The target is the FAS1 domain of bovine transforming growth factor-beta-induced protein ig-h3.

Target sequence: SAKTLFELAADSDVSTAIDLFRQAGLSSHLSGNERLTLLAPMNSVFKDGTPPINARTKNLLLNHMIKDQLASKYLYHGQTLDTLGGRKLRVFVYRNSLCIENSCIAAHDKRGRYGTLFTMDRML

Starting minibinder sequence: MREKARKFSRTSGFMIALRDGFDEEDLRKLAEFAGISLEEMRRLVEEAAEDPELRREIMEYLGISEEELEEKFRKYFEALRRAIEEEAQ

Predicted structure:
Amino acid sequence: SAKTLFELAADSDVSTAIDLFRQAGLSSHLSGNERLTLLAPMNSVFKDGTPPINARTKNLLLNHMIKDQLASKYLYHGQTLDTLGGRKLRVFVYRNSLCIENSCIAAHDKRGRYGTLFTMDRML
Amino acid sequence: MREKARKFSRTSGFMIALRDGFDEEDLRKLAEFAGISLEEMRRLVEEAAEDPELRREIMEYLGISEEELEEKFRKYFEALRRAIEEEAQ
């Protein structure tokens, strides 16, 4: 099946993050056919509210989008990942966990035709 | 030091370290993430372990009791001691 990132997110606990991406004008990345990995914070990250939409927040959200369709099993410790926001993110591989900077993957990958969804336990 | 301890202790890597009981190798990777020595990491975590707000945040994140948290810290500090001893070789 050729699921988009929007469709992958429907079965994931990331609806608040998706709304933020939509509000920030980044929806085209979520429905497109470009090779992309979305690092989506899970809903519990936002239990105390969401950030206001402004230029800083938009850039922060762009830093949650990786310019490639990744698979977690191929990520390696010390790897850097290029984001659409210009930040480079470091991968840290632990015995029982996979983390990207200050945030760790909370659920296994959801992969569509061109996109991959990682559910993250913190905002980057 | 207090602000540094709070910043480090709010990372997912630290939270996972407590949850999973990181071994010496993983603790070295965590220190690498933070850009600090193992000795500095010990000092920061000692500060965090006595901070009531951070303790509450950790317990909420991990879904554990205060008794379980004490056990997680004990294991963490034991592994960290071993990692520091290995580095001193």

All structures are predicted, and each outcome comes from comparing computed interfaces rather than from measurement.

The first variant has histidine in place of Gly13 and proline in place of Ile16, both in binder helix 1. Gly13 only grazes target Cys104, and Ile16 target Ser97 and Cys104. The pair appears highly beneficial to predicted binding and gives the new running best. His13 nestles among target Phe92, Tyr94, Cys99, Asn102 and Cys104, hydrogen bonding to Tyr94 and the Glu101 backbone. Pro16 rests on target Cys104, and binder Arg19 gains a salt bridge to target Asp121. A ring with polar nitrogens plausibly suits this partly aromatic site, although neither edit is tested alone.

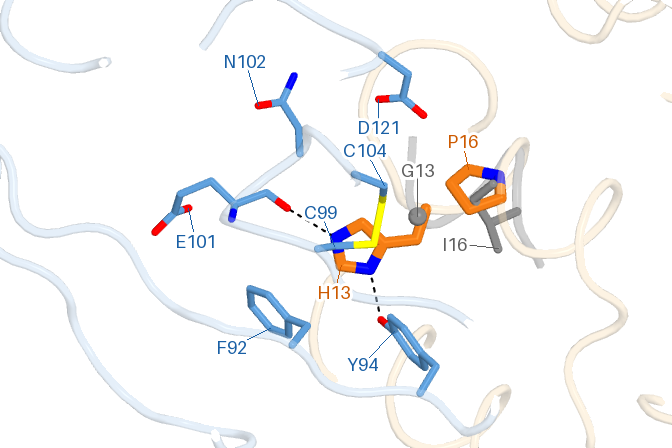
Histidine in place of Gly13 and proline in place of Ile16 (old side chains gray, new orange), with target Phe92, Tyr94 and Cys104 among the residues in blue. In every panel, a dashed line is a polar contact in that particular model; a bond that most other predictions lack is treated as absent in the text.

Next comes leucine in place of Ala17, a helix 1 residue without lasting target contact. With this edit, the modelled complex seems slightly more tightly bound, and the leucine is kept. Leu17 lies against target Tyr94, while binder Phe22 loses its contacts with target Tyr94 and Ser97. This exchange of nonpolar contacts may explain why the gain is small.

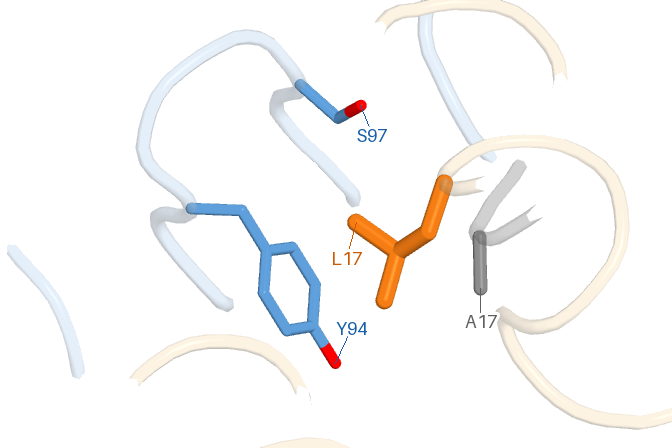
Leucine in place of Ala17, with target Tyr94 and Ser97.

Tryptophan in place of Leu17 is paired with lysine in place of Tyr61. Leu17 touches target Tyr94, and Tyr61, in helix 4, hydrogen bonds to target Asp121. The pair is predicted to strongly disfavor complex formation, so the running best stands. The binder cannot be placed reliably. Crowding by the large indole and loss of the tyrosine contact are both possible causes.

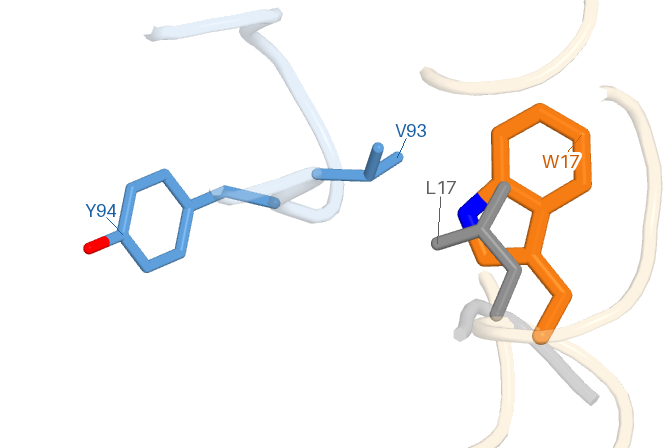
Tryptophan in place of Leu17, with target Val93 and Tyr94 and the old binder laid onto the new pose.

Phenylalanine in place of Thr11 alters a helix 1 residue that brushes target Asn102 and Arg122. The edit appears detrimental to predicted binding and is dropped. Phe11 touches the same residues just as lightly, so the contacts do not explain the loss.

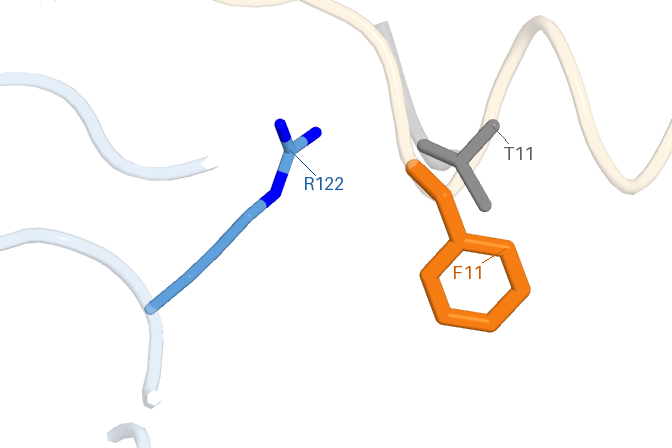
Phenylalanine in place of Thr11, with target Arg122.

Another variant has phenylalanine in place of Asp20, which ends helix 1, lies against target Asn96 and hydrogen bonds to target Ser97. With this edit, the modelled complex seems about as tightly bound, and the running best is unchanged. Phe20 keeps a backbone hydrogen bond to Asn96, but the Ser97 bond disappears, as does the bridge from binder Arg19 to target Asp121. Neither lost interaction seems essential.

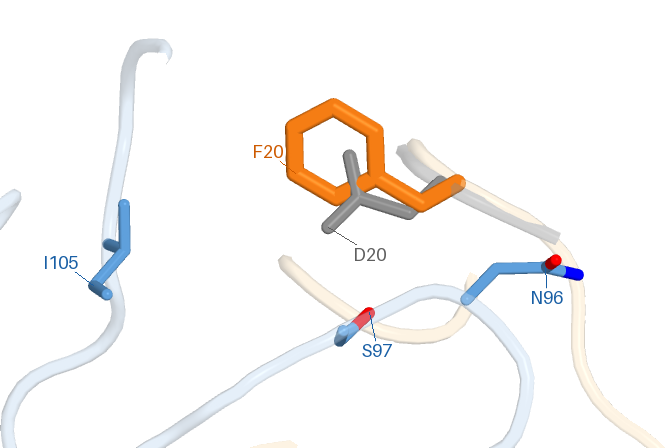
Phenylalanine in place of Asp20, with target Asn96, Ser97 and Ile105.

Tyrosine in place of Leu17 exchanges the aliphatic side chain on target Tyr94 for an aromatic one. The edit is expected to greatly disfavor complex formation and is not retained. No dependable pose emerges. Together with the tryptophan variant, this suggests that binder position 17 has little room for a large, rigid ring.

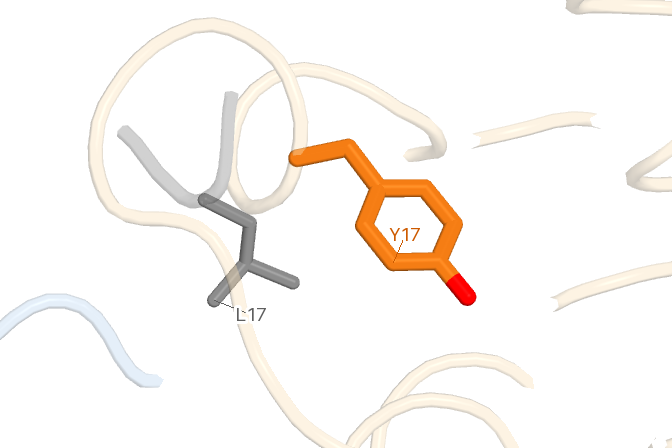
Tyrosine in place of Leu17, with the old binder laid onto the new pose.

Glycine in place of His13 and isoleucine in place of Pro16 restore two starting residues. His13 bonds to target Tyr94 and the Glu101 backbone, and both binder residues touch target Cys104. The reversal appears highly detrimental to predicted binding, so His13 and Pro16 stay. Gly13 makes no persistent contact, whereas Ile16 still reaches Cys104. This points to the histidine as the larger contributor, though an effect of proline on helix shape remains possible.

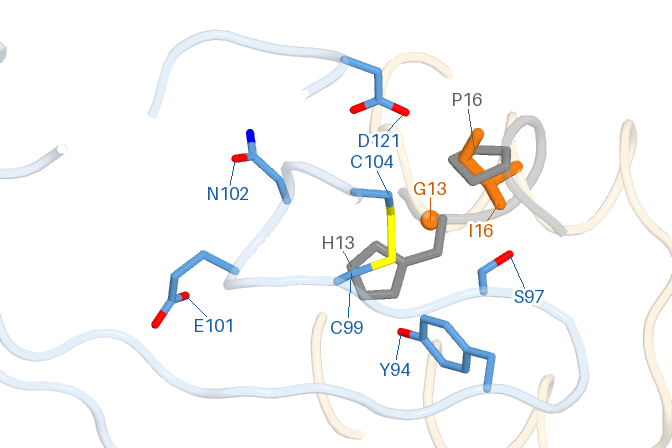
Glycine in place of His13 and isoleucine in place of Pro16, with target Tyr94, Glu101 and Cys104.

Phenylalanine in place of Arg19 changes a helix 1 residue that hydrogen bonds to the target Ile105 backbone and pairs with target Asp121. With this edit, the modelled complex seems far more loosely bound, and arginine is retained. The binder's placement becomes uncertain. Since the Phe20 variant tolerates losing the salt bridge, the missing Ile105 bond or a poorly fitting ring is the likelier cause.

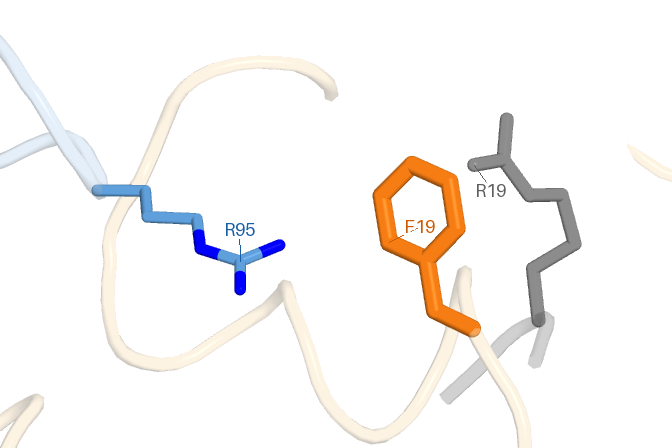
Phenylalanine in place of Arg19, with target Arg95 and the old binder laid onto the new pose.

Tryptophan in place of Arg19 comes with leucine in place of Asp20. The arginine contacts target Ile105 and Asp121, and the aspartate target Asn96 and Ser97. The pair is predicted to strongly disfavor complex formation and is set aside. There is no trustworthy pose to inspect, but the single edits at these positions cast more suspicion on replacing Arg19.

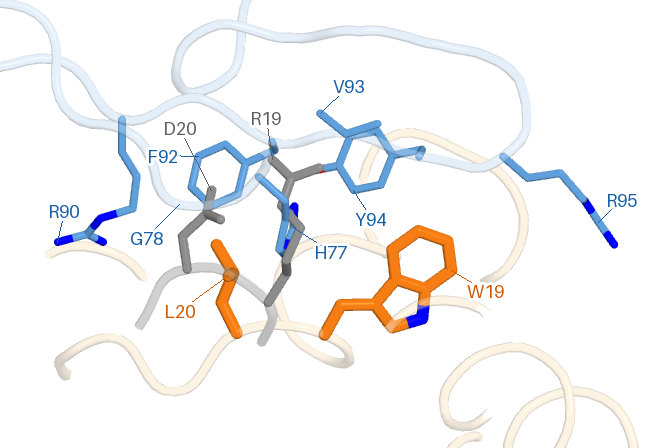
Tryptophan in place of Arg19 and leucine in place of Asp20, with target Phe92, Tyr94 and Arg95 and the old binder laid onto the new pose.

The next variant has phenylalanine in place of Arg10 in helix 1 and alanine in place of Lys29 in helix 2. The Arg10 backbone bonds to target Arg122, while Lys29 lies along target His77 and Tyr94 and bonds to the target Val93 backbone. The pair appears beneficial to predicted binding and joins the running best. Phe10 has no stable target contact, and Ala29 keeps only Tyr94. However, binder Phe8 now meets target Asn102 and Arg122, and binder Ser9 hydrogen bonds to Asn102, while the Arg19 salt bridge is lost. The gain may reflect a resettling of helix 1 and cannot be assigned to either edit.

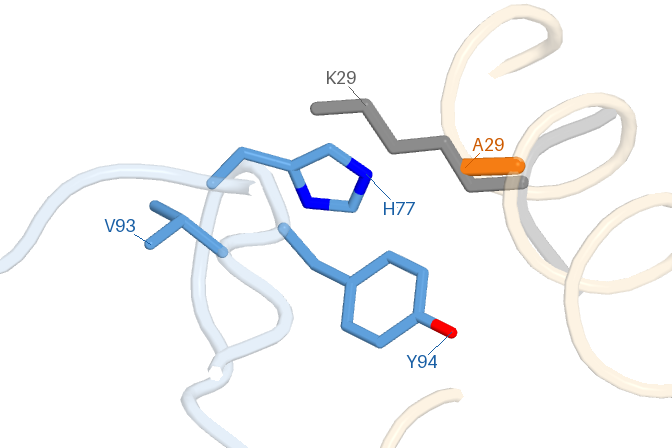
Alanine in place of Lys29, with target His77, Val93 and Tyr94.

Isoleucine in place of Ser9 is combined with tryptophan in place of Phe33. Ser9 bonds to target Asn102, and Phe33, in helix 2, covers target Phe92, Glu101 and Asn102. With these edits, the modelled complex seems more loosely bound, and neither is kept. Ile9 merely skims target Arg122, Trp33 retains only Phe92, and binder Phe8 loses its new contacts. A weaker hold around target Asn102 probably contributes.

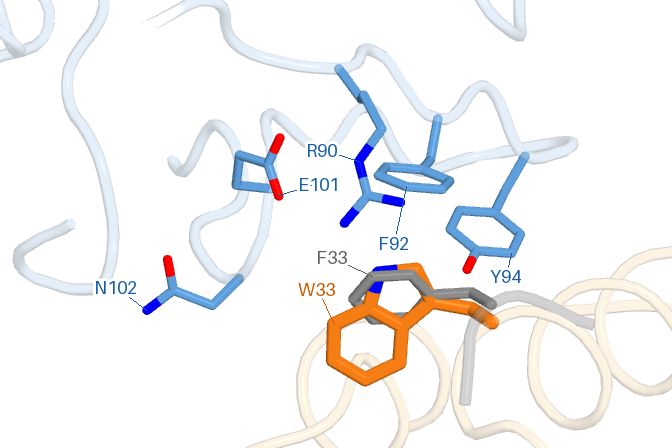
Tryptophan in place of Phe33, with target Phe92, Glu101 and Asn102.

Leucine in place of Ala29 accompanies aspartate in place of Glu60. Ala29 touches target Tyr94, and Glu60, in helix 4, forms a salt bridge with target Lys47. In the prediction, the pair likely leaves complex formation unaffected, and the running best stands. Leu29 additionally reaches target His77, while the shorter Asp60 loses the bridge. The two effects may be minor or may cancel.

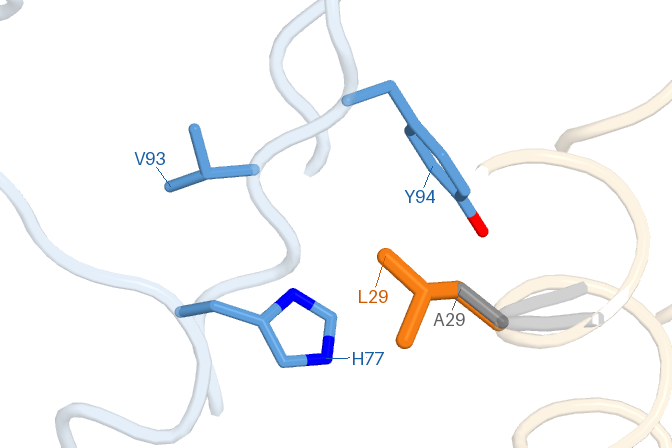
Leucine in place of Ala29, with target His77, Val93 and Tyr94.

Lysine in place of Pro16 is tried with asparagine in place of Tyr61. Pro16 contacts target Ser97 and Cys104, and Tyr61 bonds to target Asp121. The pair appears detrimental to predicted binding and is dropped. Lys16 still touches Ser97 and Cys104 and adds a bond to the target Ile105 backbone, but Asn61 has no lasting contact. Losing the Asp121 interaction or disturbing helix 1, where binder Phe8 and Ser9 shed contacts, could be responsible.

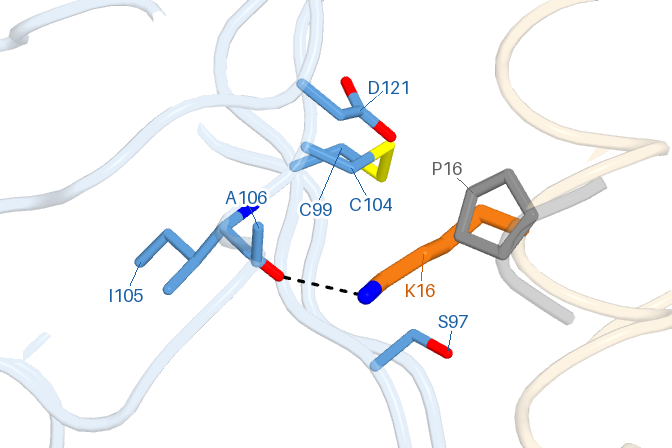
Lysine in place of Pro16, with target Ser97, Cys104 and Ile105.

Another variant has phenylalanine in place of Asp26 and glutamine in place of Glu60. Asp26, in helix 2, sits against target Tyr94 and bonds to the target Arg95 backbone, and Glu60 pairs with target Lys47. With these edits, the modelled complex seems far more loosely bound, leaving the running best unchanged. No reliable pose is found. Because the Asp60 variant tolerates losing the Lys47 bridge, the likelier cause is Phe26, whose bulky side chain cannot replace the aspartate's hydrogen bond.

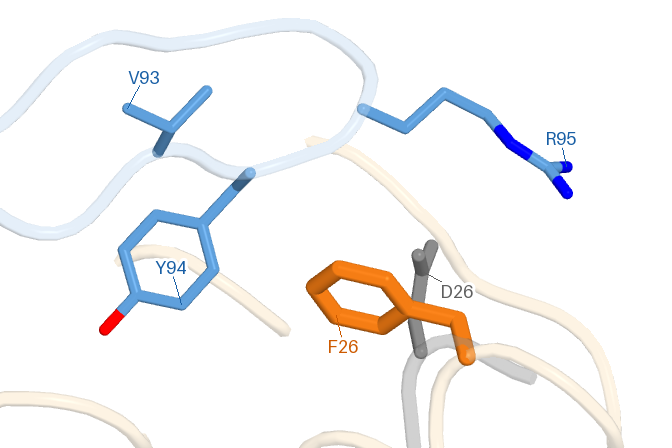
Phenylalanine in place of Asp26, with target Tyr94 and Arg95 and the old binder laid onto the new pose.

Phenylalanine in place of Thr11 is now tried alongside Phe10 and Ala29, where the threonine only grazes target Arg122. The edit is predicted to favor complex formation and enters the running best. Phe11 also only grazes Arg122, so the contacts offer no explanation. Its opposite outcomes suggest a dependence on the surrounding binder sequence, perhaps the adjacent Phe10.

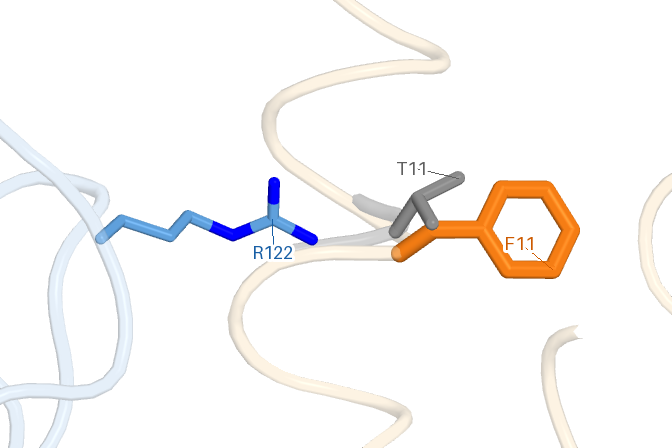
Phenylalanine in place of Thr11, with target Arg122.

Leucine in place of Met15 and methionine in place of Leu17 both fall in helix 1. Met15 has no regular target partner, while Leu17 rests on target Tyr94. The pair appears detrimental to predicted binding and is not kept. Leu15 brushes target Arg122, Met17 still meets Tyr94, and binder Asp23 loses its salt bridge to target Arg95. That loss, or the greater flexibility of methionine at position 17, may contribute.

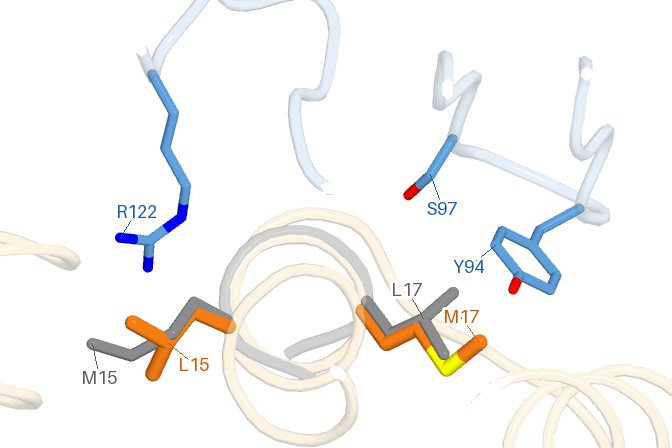
Leucine in place of Met15 and methionine in place of Leu17, with target Tyr94, Ser97 and Arg122.

The overall best design carries Phe10, Phe11, His13, Pro16, Leu17 and Ala29. It is predicted to bind far better than the start, with a confidently modelled interface.

Its sequence: MREKARKFSFFSHFMPLLRDGFDEEDLRALAEFAGISLEEMRRLVEEAAEDPELRREIMEYLGISEEELEEKFRKYFEALRRAIEEEAQ

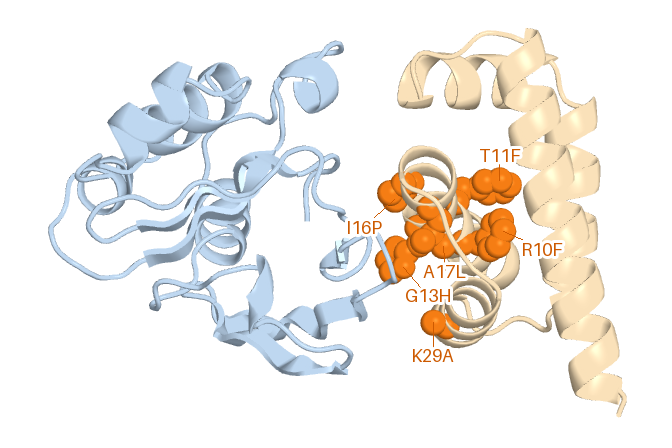
The whole final complex, with the target pale blue, the binder pale orange and side chains that differ from the start as orange spheres.

The predictions favor a binder that covers target Phe92, Tyr94 and Cys104 with His13 and Pro16, supported by a medium-sized aliphatic residue, preferably leucine, at position 17. Around this center, they favor keeping binder Arg19 and Asp26 for hydrogen bonds to the target backbone, Ser9 and Phe33 at target Asn102, and Tyr61 at target Asp121, though of these only Arg19 is tested alone. Binder Phe10 and Ala29 are favored as a pair, and Phe11 only in their company, while positions 20 and 60 seem more tolerant. The predictions disfavor aromatic rings at binder positions 17, 19 and probably 26, and a return to glycine and isoleucine at positions 13 and 16.